The target is a lysozyme inhibitor LprI family protein from Psychrosphaera.

Target sequence: MLNKKFLLVYLLLFVSEGLLANKIDAEYVDRFGVPEVNVCKTKFDDKVNYSACLDTVHTSKVRELEIWQKNIVFKLQEVAEINGRRDAITLFKSTSKEFEQFKNKNCKWQYLSMLPDASIAANMSKECHIYMTIQRTNELKQLSQFEFF

Starting antibody Fv, heavy chain (HC) then light chain (LC), each numbered sequentially from its first residue: VH: DVQLQESGPSLVKPSQTLSLTCSVTGDTIKNDAWSWIRKFPGNRLEYMGYVFDDGLTYYNPSLKSRISITRDTSKNQYYLDLNSVTTEDTATYYCANFSGKYWGQGTLVTVSA VL: DIVLTQSPATLSVTPGNSVSLSCRASQSIGRVLHWYQQKSHESPRLLIKYASYSLSGIPSRFRGRGRGTRFRLSINSVETEDFGMYFCQQRLNLLTTFGGGTKLEIK

In silico complex, binder last:
Amino acid sequence: MLNKKFLLVYLLLFVSEGLLANKIDAEYVDRFGVPEVNVCKTKFDDKVNYSACLDTVHTSKVRELEIWQKNIVFKLQEVAEINGRRDAITLFKSTSKEFEQFKNKNCKWQYLSMLPDASIAANMSKECHIYMTIQRTNELKQLSQFEFF
Amino acid sequence: DVQLQESGPSLVKPSQTLSLTCSVTGDTIKNDAWSWIRKFPGNRLEYMGYVFDDGLTYYNPSLKSRISITRDTSKNQYYLDLNSVTTEDTATYYCANFSGKYWGQGTLVTVSA
Amino acid sequence: DIVLTQSPATLSVTPGNSVSLSCRASQSIGRVLHWYQQKSHESPRLLIKYASYSLSGIPSRFRGRGRGTRFRLSINSVETEDFGMYFCQQRLNLLTTFGGGTKLEIK
């Protein structure tokens, strides 16, 4: 005998569980404490919109890093006209490529360690990419404050 | 022998977009970074922004909401668009390469009603 | 961000005499400081890059020196073609900035 009261309770529990599965835990925090990531968390409480916000932050931080990388390449070209060290340019460009490879692996092992919760693992990996990109940019800013020769 | 030449209107009305072209000869624009600089009445120079060899741009933060620098590698040209101009944007506009070794002759743009 | 202050604003000199133009940065910029000359109705001409390295074709009477926050451009035995504006530029930060200029004029 199917009780309508039990069916209604079952339906409400099922719908409630689906809504909670899309929500970010209120206690969830970015392990790296990145301010722009915290803004994403304060704006969005669902996993999909939070993830999209992280993509926007990552794209912005990658663009900033690329600008600094290009600026340093062109400065090193000017310096090479003085000291002849074009090998410094080649090595700097190589470090930019190697940084991307390292970032990908460094965030990937963190992703794998969070499985089988793929949505949390994906967001934590995106937070790792954002953090590492910011840190490399800060390193390049600091290095650019010194004479290259 | 690299040469740069600015072209565009000499008079622009307030609130309109100032649009300039820099034509580059003697080298391909893919080989350098390229900039726009302006000189105000009273001899103050302001760096407006630049476009890198791959099209990536950097803009002066004071102009960020109004400025766009683009390029057309097939024409070997790059462009300045400055939106919502006021009389304070009256200046001589120069194009130049990144190092500042090569400059255009400059073009005076007056913003008045 | 980085402010360059040039002094004096105007420098009057009799040809044959020597002068020194000053550029001061609001923070250390190492040697990433360039000097330009701009004569009336001409575009800027890069004279010296990285504080002291003259471009090809620049007369030896132009000499740059300095590091950190204090820079000078010296012109030994000024010639009549040297009169005009002189600007310093920094390229340490992404936003390159210019000094306000020094006008070199005949006394």

Every structure and every outcome below is a prediction model's view of the interface, computed and not measured in a lab.

Trial 1. What happens to binding when HC phenylalanine 98 to methionine is made in the starting design? Phe98 sits in CDR-H3, where its ring packs against target Phe74 and Glu78.

Result: It likely goes down, so the starting design stays the current lead. Met98 still reaches target Phe74 but loses Glu78. Elsewhere, HC Asp53 loses its packing on Phe74, and LC Arg91 loses a backbone hydrogen bond to target Lys75. Perhaps the non-aromatic methionine fills this spot less well in this setting.

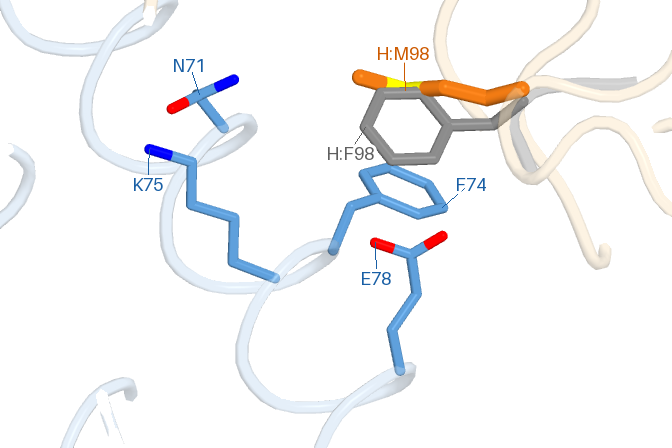
HC phenylalanine 98 to methionine, with the old side chain in gray, the new one in orange and target residues Asn71, Phe74, Lys75 and Glu78 in blue. These views use one predicted model apiece and draw its polar contacts as dashes; the text follows the consensus of the predictions, so the two can differ.

Trial 2. Rate LC asparagine 93 to glycine as a modification to the binder's binding. Asn93 lies in CDR-L3 and makes no steady contact with the target.

Result: Beneficial, most likely, and Gly93 is carried forward in the new current lead. The backbone of Gly93 now hydrogen-bonds to target Lys75, replacing a similar bond from neighboring LC Leu92. HC Tyr50 gains a hydrogen bond to target Asn71, and HC Leu56 reaches target Arg63. Glycine has no side chain, which probably lets the loop settle closer.

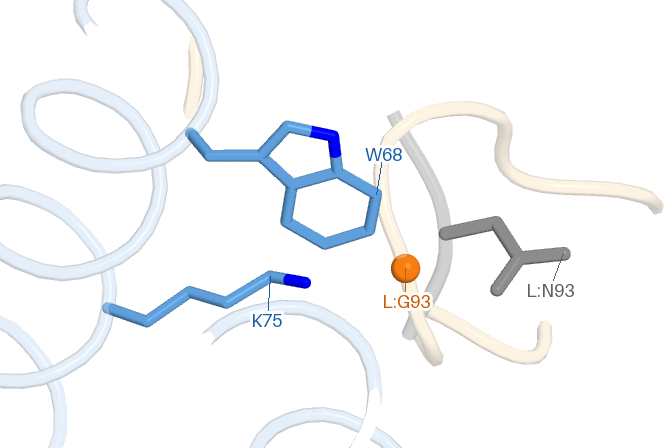
LC asparagine 93 to glycine, near target residues Trp68 and Lys75.

Trial 3. I hope you don't mind my asking, but does HC phenylalanine 52 to isoleucine reduce how well the binder holds onto the target? Phe52, in CDR-H2, packs on target Ile67, Lys70, Asn71 and Phe74.

Result: Yes, the predicted hold is greatly reduced, and the current lead keeps Phe52. Ile52 touches only Lys70 and Phe74. HC Asp54 also loses its salt bridge with Lys70, while HC Leu56 trades Arg63 for Lys70. The likely reason is size: isoleucine is smaller than phenylalanine and has no flat ring to spread over the helix.

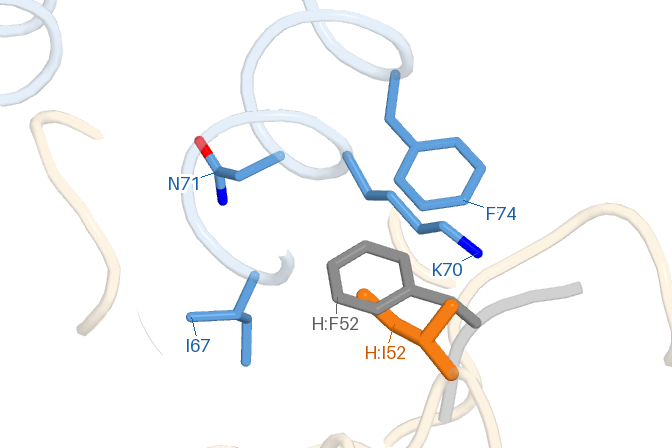
HC phenylalanine 52 to isoleucine, with target residues Ile67, Lys70, Asn71 and Phe74.

Trial 4. What happens to binding with HC leucine 56 to isoleucine and HC phenylalanine 98 to tyrosine together? Leu56, in CDR-H2, packs on target Arg63, Glu66 and Ile67. Phe98, in CDR-H3, packs on target Phe74.

Result: It likely goes down, and neither substitution is kept. Ile56 holds on to Glu66 alone, while Tyr98 keeps Phe74 and adds Glu78. HC Tyr50 loses its hydrogen bond to target Asn71. The lost contacts at position 56 may matter, since isoleucine's branched shape differs from leucine's, but the pair can't be separated.

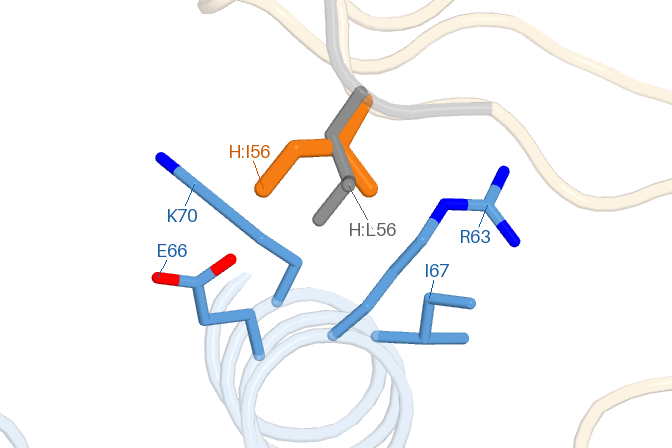
HC leucine 56 to isoleucine, with target residues Arg63, Glu66, Ile67 and Lys70.

Trial 5. Rate this trio: HC alanine 33 to isoleucine, HC phenylalanine 98 to arginine and LC glycine 93 to serine. Ala33 (CDR-H1) and Phe98 both pack on target Phe74, and the backbone of Gly93 hydrogen-bonds to target Lys75.

Result: Harmful, most likely, and the current lead is unchanged. Ile33 and Arg98 still pack on Phe74, and Arg98 adds a hydrogen bond to target Asn71. Ser93 has no steady contact, though LC Leu92 picks up the backbone bond to Lys75. HC Phe52 loses Asn71 and Phe74. Crowding from the larger side chains could have displaced it, but no single substitution can be blamed.

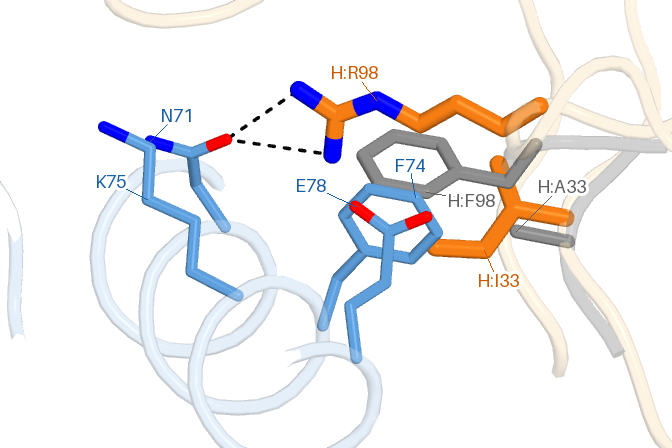
HC phenylalanine 98 to arginine and HC alanine 33 to isoleucine, with target residues Asn71, Phe74, Lys75 and Glu78.

Trial 6. I hope you don't mind my asking, but do HC phenylalanine 98 to methionine and LC valine 32 to aspartate reduce the binder's hold? Phe98 packs on target Phe74. Val32, in CDR-L1, packs on target Glu147.

Result: No, the hold is predicted to be about the same, and the current lead stays. Met98 still packs on Phe74, and Asp32 forms a salt bridge with target Lys75. Against that, HC Phe52 loses Ile67 and Asn71, and HC Ala33 loses Phe74. The new charge pair may be offset by the thinner heavy-chain packing.

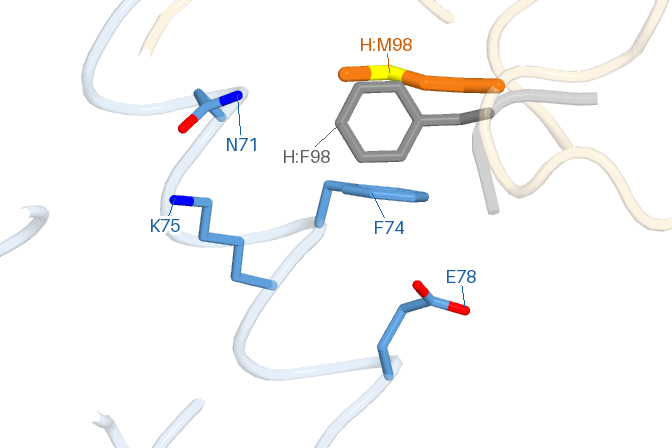
HC phenylalanine 98 to methionine, with target residues Asn71, Phe74, Lys75 and Glu78.

Trial 7. What happens to binding with HC threonine 57 to tryptophan, LC isoleucine 29 to valine and LC valine 32 to aspartate? Thr57, in CDR-H2, hydrogen-bonds to target Arg63. Ile29, in CDR-L1, has no steady contact, and Val32 packs on target Glu147.

Result: It likely stays about where it is, and none of the three is carried forward. Trp57 packs on Arg63 and hydrogen-bonds to it through its backbone. Asp32 again pairs with Lys75, and Val29 still touches nothing steadily. HC Tyr50 loses its bond to Asn71, and LC Arg31 loses one to the backbone of target Phe149. Gains and losses plausibly cancel.

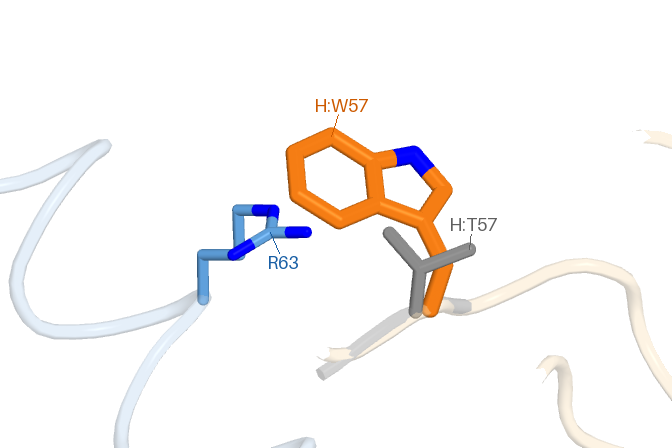
HC threonine 57 to tryptophan, beside target residue Arg63.

Trial 8. Rate LC valine 32 to aspartate with LC threonine 96 to phenylalanine. Val32 packs on target Glu147, while Thr96, in CDR-L3, makes no steady contact.

Result: Beneficial, most likely, and both substitutions enter the new current lead. Asp32 forms its salt bridge with target Lys75, Phe96 makes only marginal contact with target Asn71, and the backbone of LC Gly93 now bonds to Asn71. HC Tyr50 loses its bond to Asn71, and HC Phe52 loses Ile67. Opposite charges suit each other at position 32, but the same salt bridge appeared in Trials 6 and 7 without a gain, so it is probably not the whole story.

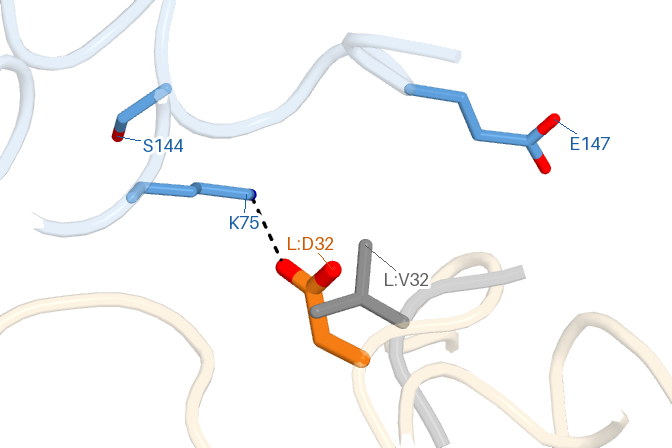
LC valine 32 to aspartate, with target residues Lys75, Ser144 and Glu147.

Trial 9. I hope you don't mind my asking, but does HC serine 99 to asparagine reduce how well the binder holds on? Ser99, in CDR-H3, packs on target Glu78.

Result: No, the hold is predicted to be about unchanged, and the current lead keeps Ser99. Asn99 packs on the same Glu78. One small polar residue replaces another, which probably explains the tie.

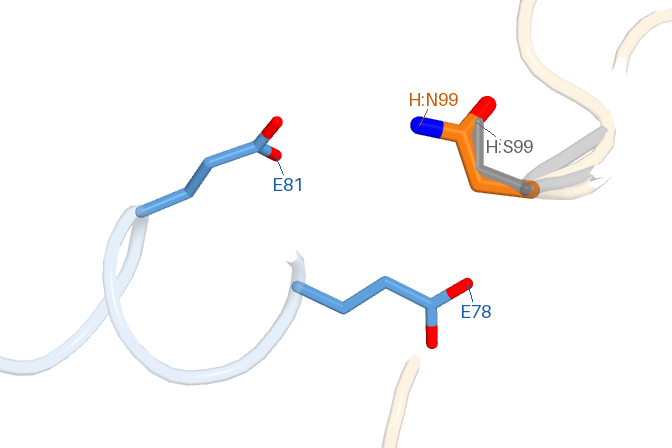
HC serine 99 to asparagine, with target residues Glu78 and Glu81.

Trial 10. What happens to binding with LC arginine 91 to tyrosine and LC leucine 94 to proline? Both sit in CDR-L3. Arg91 forms a salt bridge with target Glu78, and Leu94 packs on target Ile67, Trp68 and Asn71.

Result: It likely goes down, and the current lead keeps Arg91 and Leu94. Tyr91 packs on Glu78 and hydrogen-bonds to it, but the salt bridge is gone. Pro94 loses Asn71. LC Gly93 also loses its backbone bond to Asn71, and LC Arg31 its bond to the Phe149 backbone. Losing a positive charge opposite Glu78 is a likely contributor, though proline may share the blame.

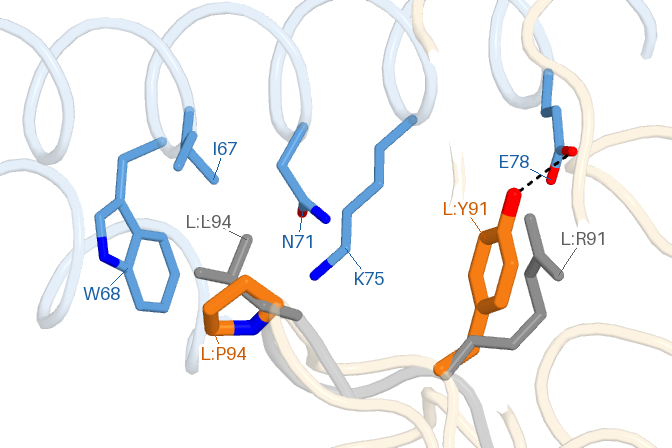
LC leucine 94 to proline and LC arginine 91 to tyrosine, with target residues Ile67, Trp68, Asn71, Lys75 and Glu78.

Trial 11. Rate HC aspartate 53 to glutamate as a modification to the binder's binding. Asp53, in CDR-H2, forms a salt bridge with target Lys70 and packs on target Phe74.

Result: Neutral, most likely, so Asp53 stays in the current lead. Glu53 keeps the salt bridge but loses Phe74, and a few neighboring contacts drop away. The preserved negative charge probably accounts for most of the tolerance.

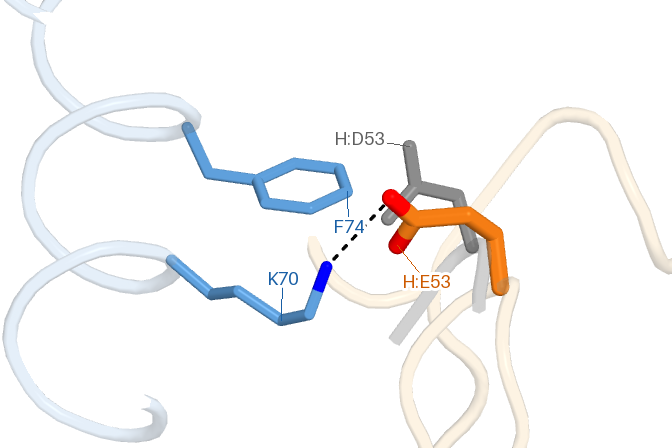
HC aspartate 53 to glutamate, with target residues Lys70 and Phe74.

Trial 12. I hope you don't mind my asking, but do HC leucine 56 to phenylalanine, LC arginine 31 to lysine and LC arginine 91 to lysine reduce the hold? Leu56 packs on target Glu66 and Ile67. Arg31 packs on target Glu147 and Phe149, with a salt bridge to Glu147 and a hydrogen bond to the Phe149 backbone. Arg91 forms a salt bridge with target Glu78.

Result: Yes, the predicted hold is greatly reduced, and all three are dropped. Phe56 loses Ile67. Lys31 still packs on both residues but loses its salt bridge and hydrogen bond. Lys91 keeps its salt bridge and adds a backbone bond to Lys75. Lysine matches arginine's charge but has fewer hydrogen-bonding groups, a possible factor at position 31. The three effects can't be untangled.

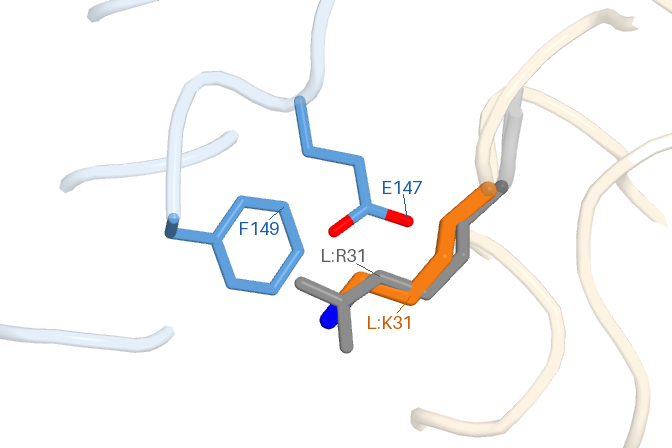
LC arginine 31 to lysine, with target residues Glu147 and Phe149.

Trial 13. What happens to binding with HC phenylalanine 52 to tyrosine and LC leucine 92 to tyrosine? Phe52 packs on target Lys70 and Phe74. Leu92, in CDR-L3, packs on target Gln145.

Result: It likely goes down, and the current lead is unchanged. Tyr52 keeps both contacts, and Tyr92 adds a hydrogen bond to Gln145. The losses are HC Asp54's packing on Lys70 and LC Gly93's backbone bond to Asn71. These changes explain the drop only in part; an added polar hydroxyl at position 52 may be unwelcome.

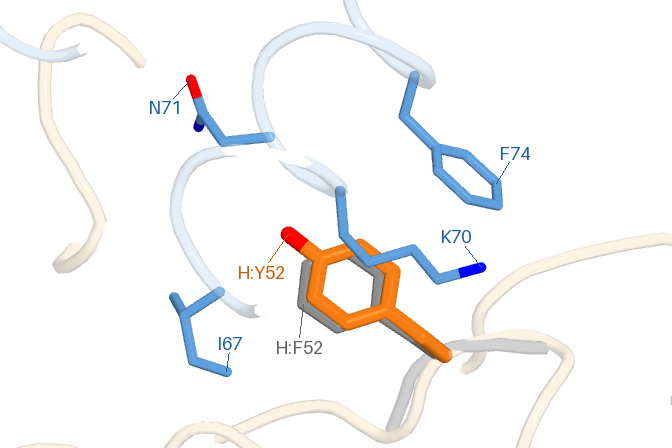
HC phenylalanine 52 to tyrosine, with target residues Ile67, Lys70, Asn71 and Phe74.

Trial 14. Rate HC threonine 28 to serine, HC threonine 57 to tryptophan and HC phenylalanine 98 to methionine as a set. Thr28, in CDR-H1, has no steady contact. Thr57 hydrogen-bonds to target Arg63 through both backbone and side chain, and Phe98 packs on target Phe74.

Result: Beneficial, most likely, and all three join the new current lead. Ser28 still has no steady contact. Trp57 keeps the backbone bond and packs on Arg63, while Met98 stays on Phe74. HC Ala33, Phe52 and Asp53 leave Phe74, but LC Arg91 and Phe96 move onto it. Tryptophan's broad surface over Arg63 may help, though the set doesn't show which member matters.

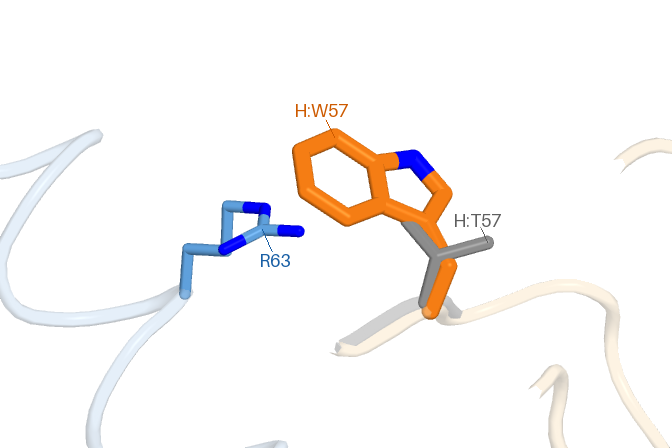
HC threonine 57 to tryptophan in this set, beside target residue Arg63.

Trial 15. I hope you don't mind my asking, but do HC phenylalanine 52 to valine and HC serine 99 to threonine reduce the hold? Phe52 packs on target Lys70, and Ser99 makes only slight contact with target Phe74 and Glu78.

Result: Yes, the predicted hold is greatly reduced, and neither is kept. Val52 packs on Lys70 and Phe74, and Thr99 packs on Glu78. Yet HC Asp53 and Asp54 both lose their salt bridges with Lys70, and HC Lys101 loses one with target Glu81. Valine's small size may leave the loop poorly supported, though Thr99 could contribute.

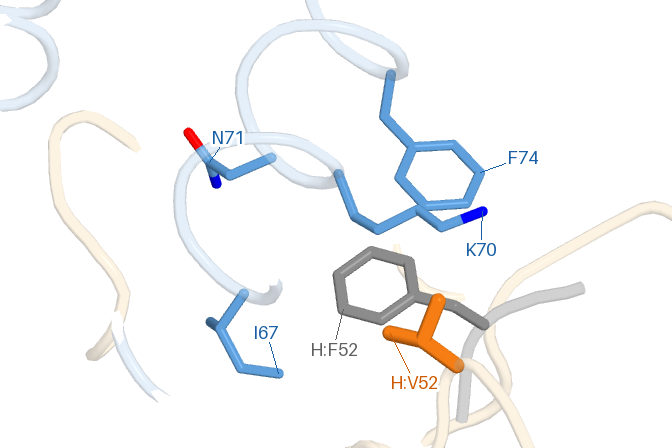
HC phenylalanine 52 to valine, with target residues Ile67, Lys70, Asn71 and Phe74.

The lead from Trial 14 is the overall best, predicted to be far better than the starting design. It carries HC Ser28, Trp57 and Met98, and LC Asp32, Gly93 and Phe96: VH: DVQLQESGPSLVKPSQTLSLTCSVTGDSIKNDAWSWIRKFPGNRLEYMGYVFDDGLWYYNPSLKSRISITRDTSKNQYYLDLNSVTTEDTATYYCANMSGKYWGQGTLVTVSA VL: DIVLTQSPATLSVTPGNSVSLSCRASQSIGRDLHWYQQKSHESPRLLIKYASYSLSGIPSRFRGRGRGTRFRLSINSVETEDFGMYFCQQRLGLLFTFGGGTKLEIK

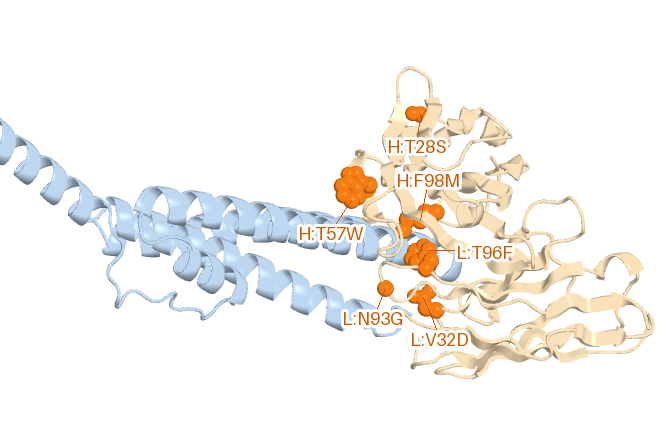
The whole final complex, with the target in pale blue, the binder in pale orange and the side chains that differ from the start as orange spheres.

What does this target want from a binder? The predictions favor a large, greasy aromatic at HC 52: isoleucine alone is far worse, and valine and tyrosine also lose, though each in company. Beside it, they favor negative charge at HC 53 and 54 facing target Lys70, with aspartate or glutamate tolerated at 53. Leucine is the safest choice at HC 56, and tryptophan suits HC 57 in the final combination.

On the light chain, the predictions favor arginine at 31 and 91, facing target Glu147 and Glu78, with aspartate at 32 facing Lys75. Glycine at 93 has the clearest support, having gained on its own. Leucine at 94 and phenylalanine at 96 look useful, but were tested only alongside other changes.

HC 98 depends on its surroundings: methionine loses alone, yet belongs to the best set. HC 99 accepts asparagine without gain. Above all, the predictions advise against shrinking HC 52 or giving up charges that pair with the target's lysines and glutamates.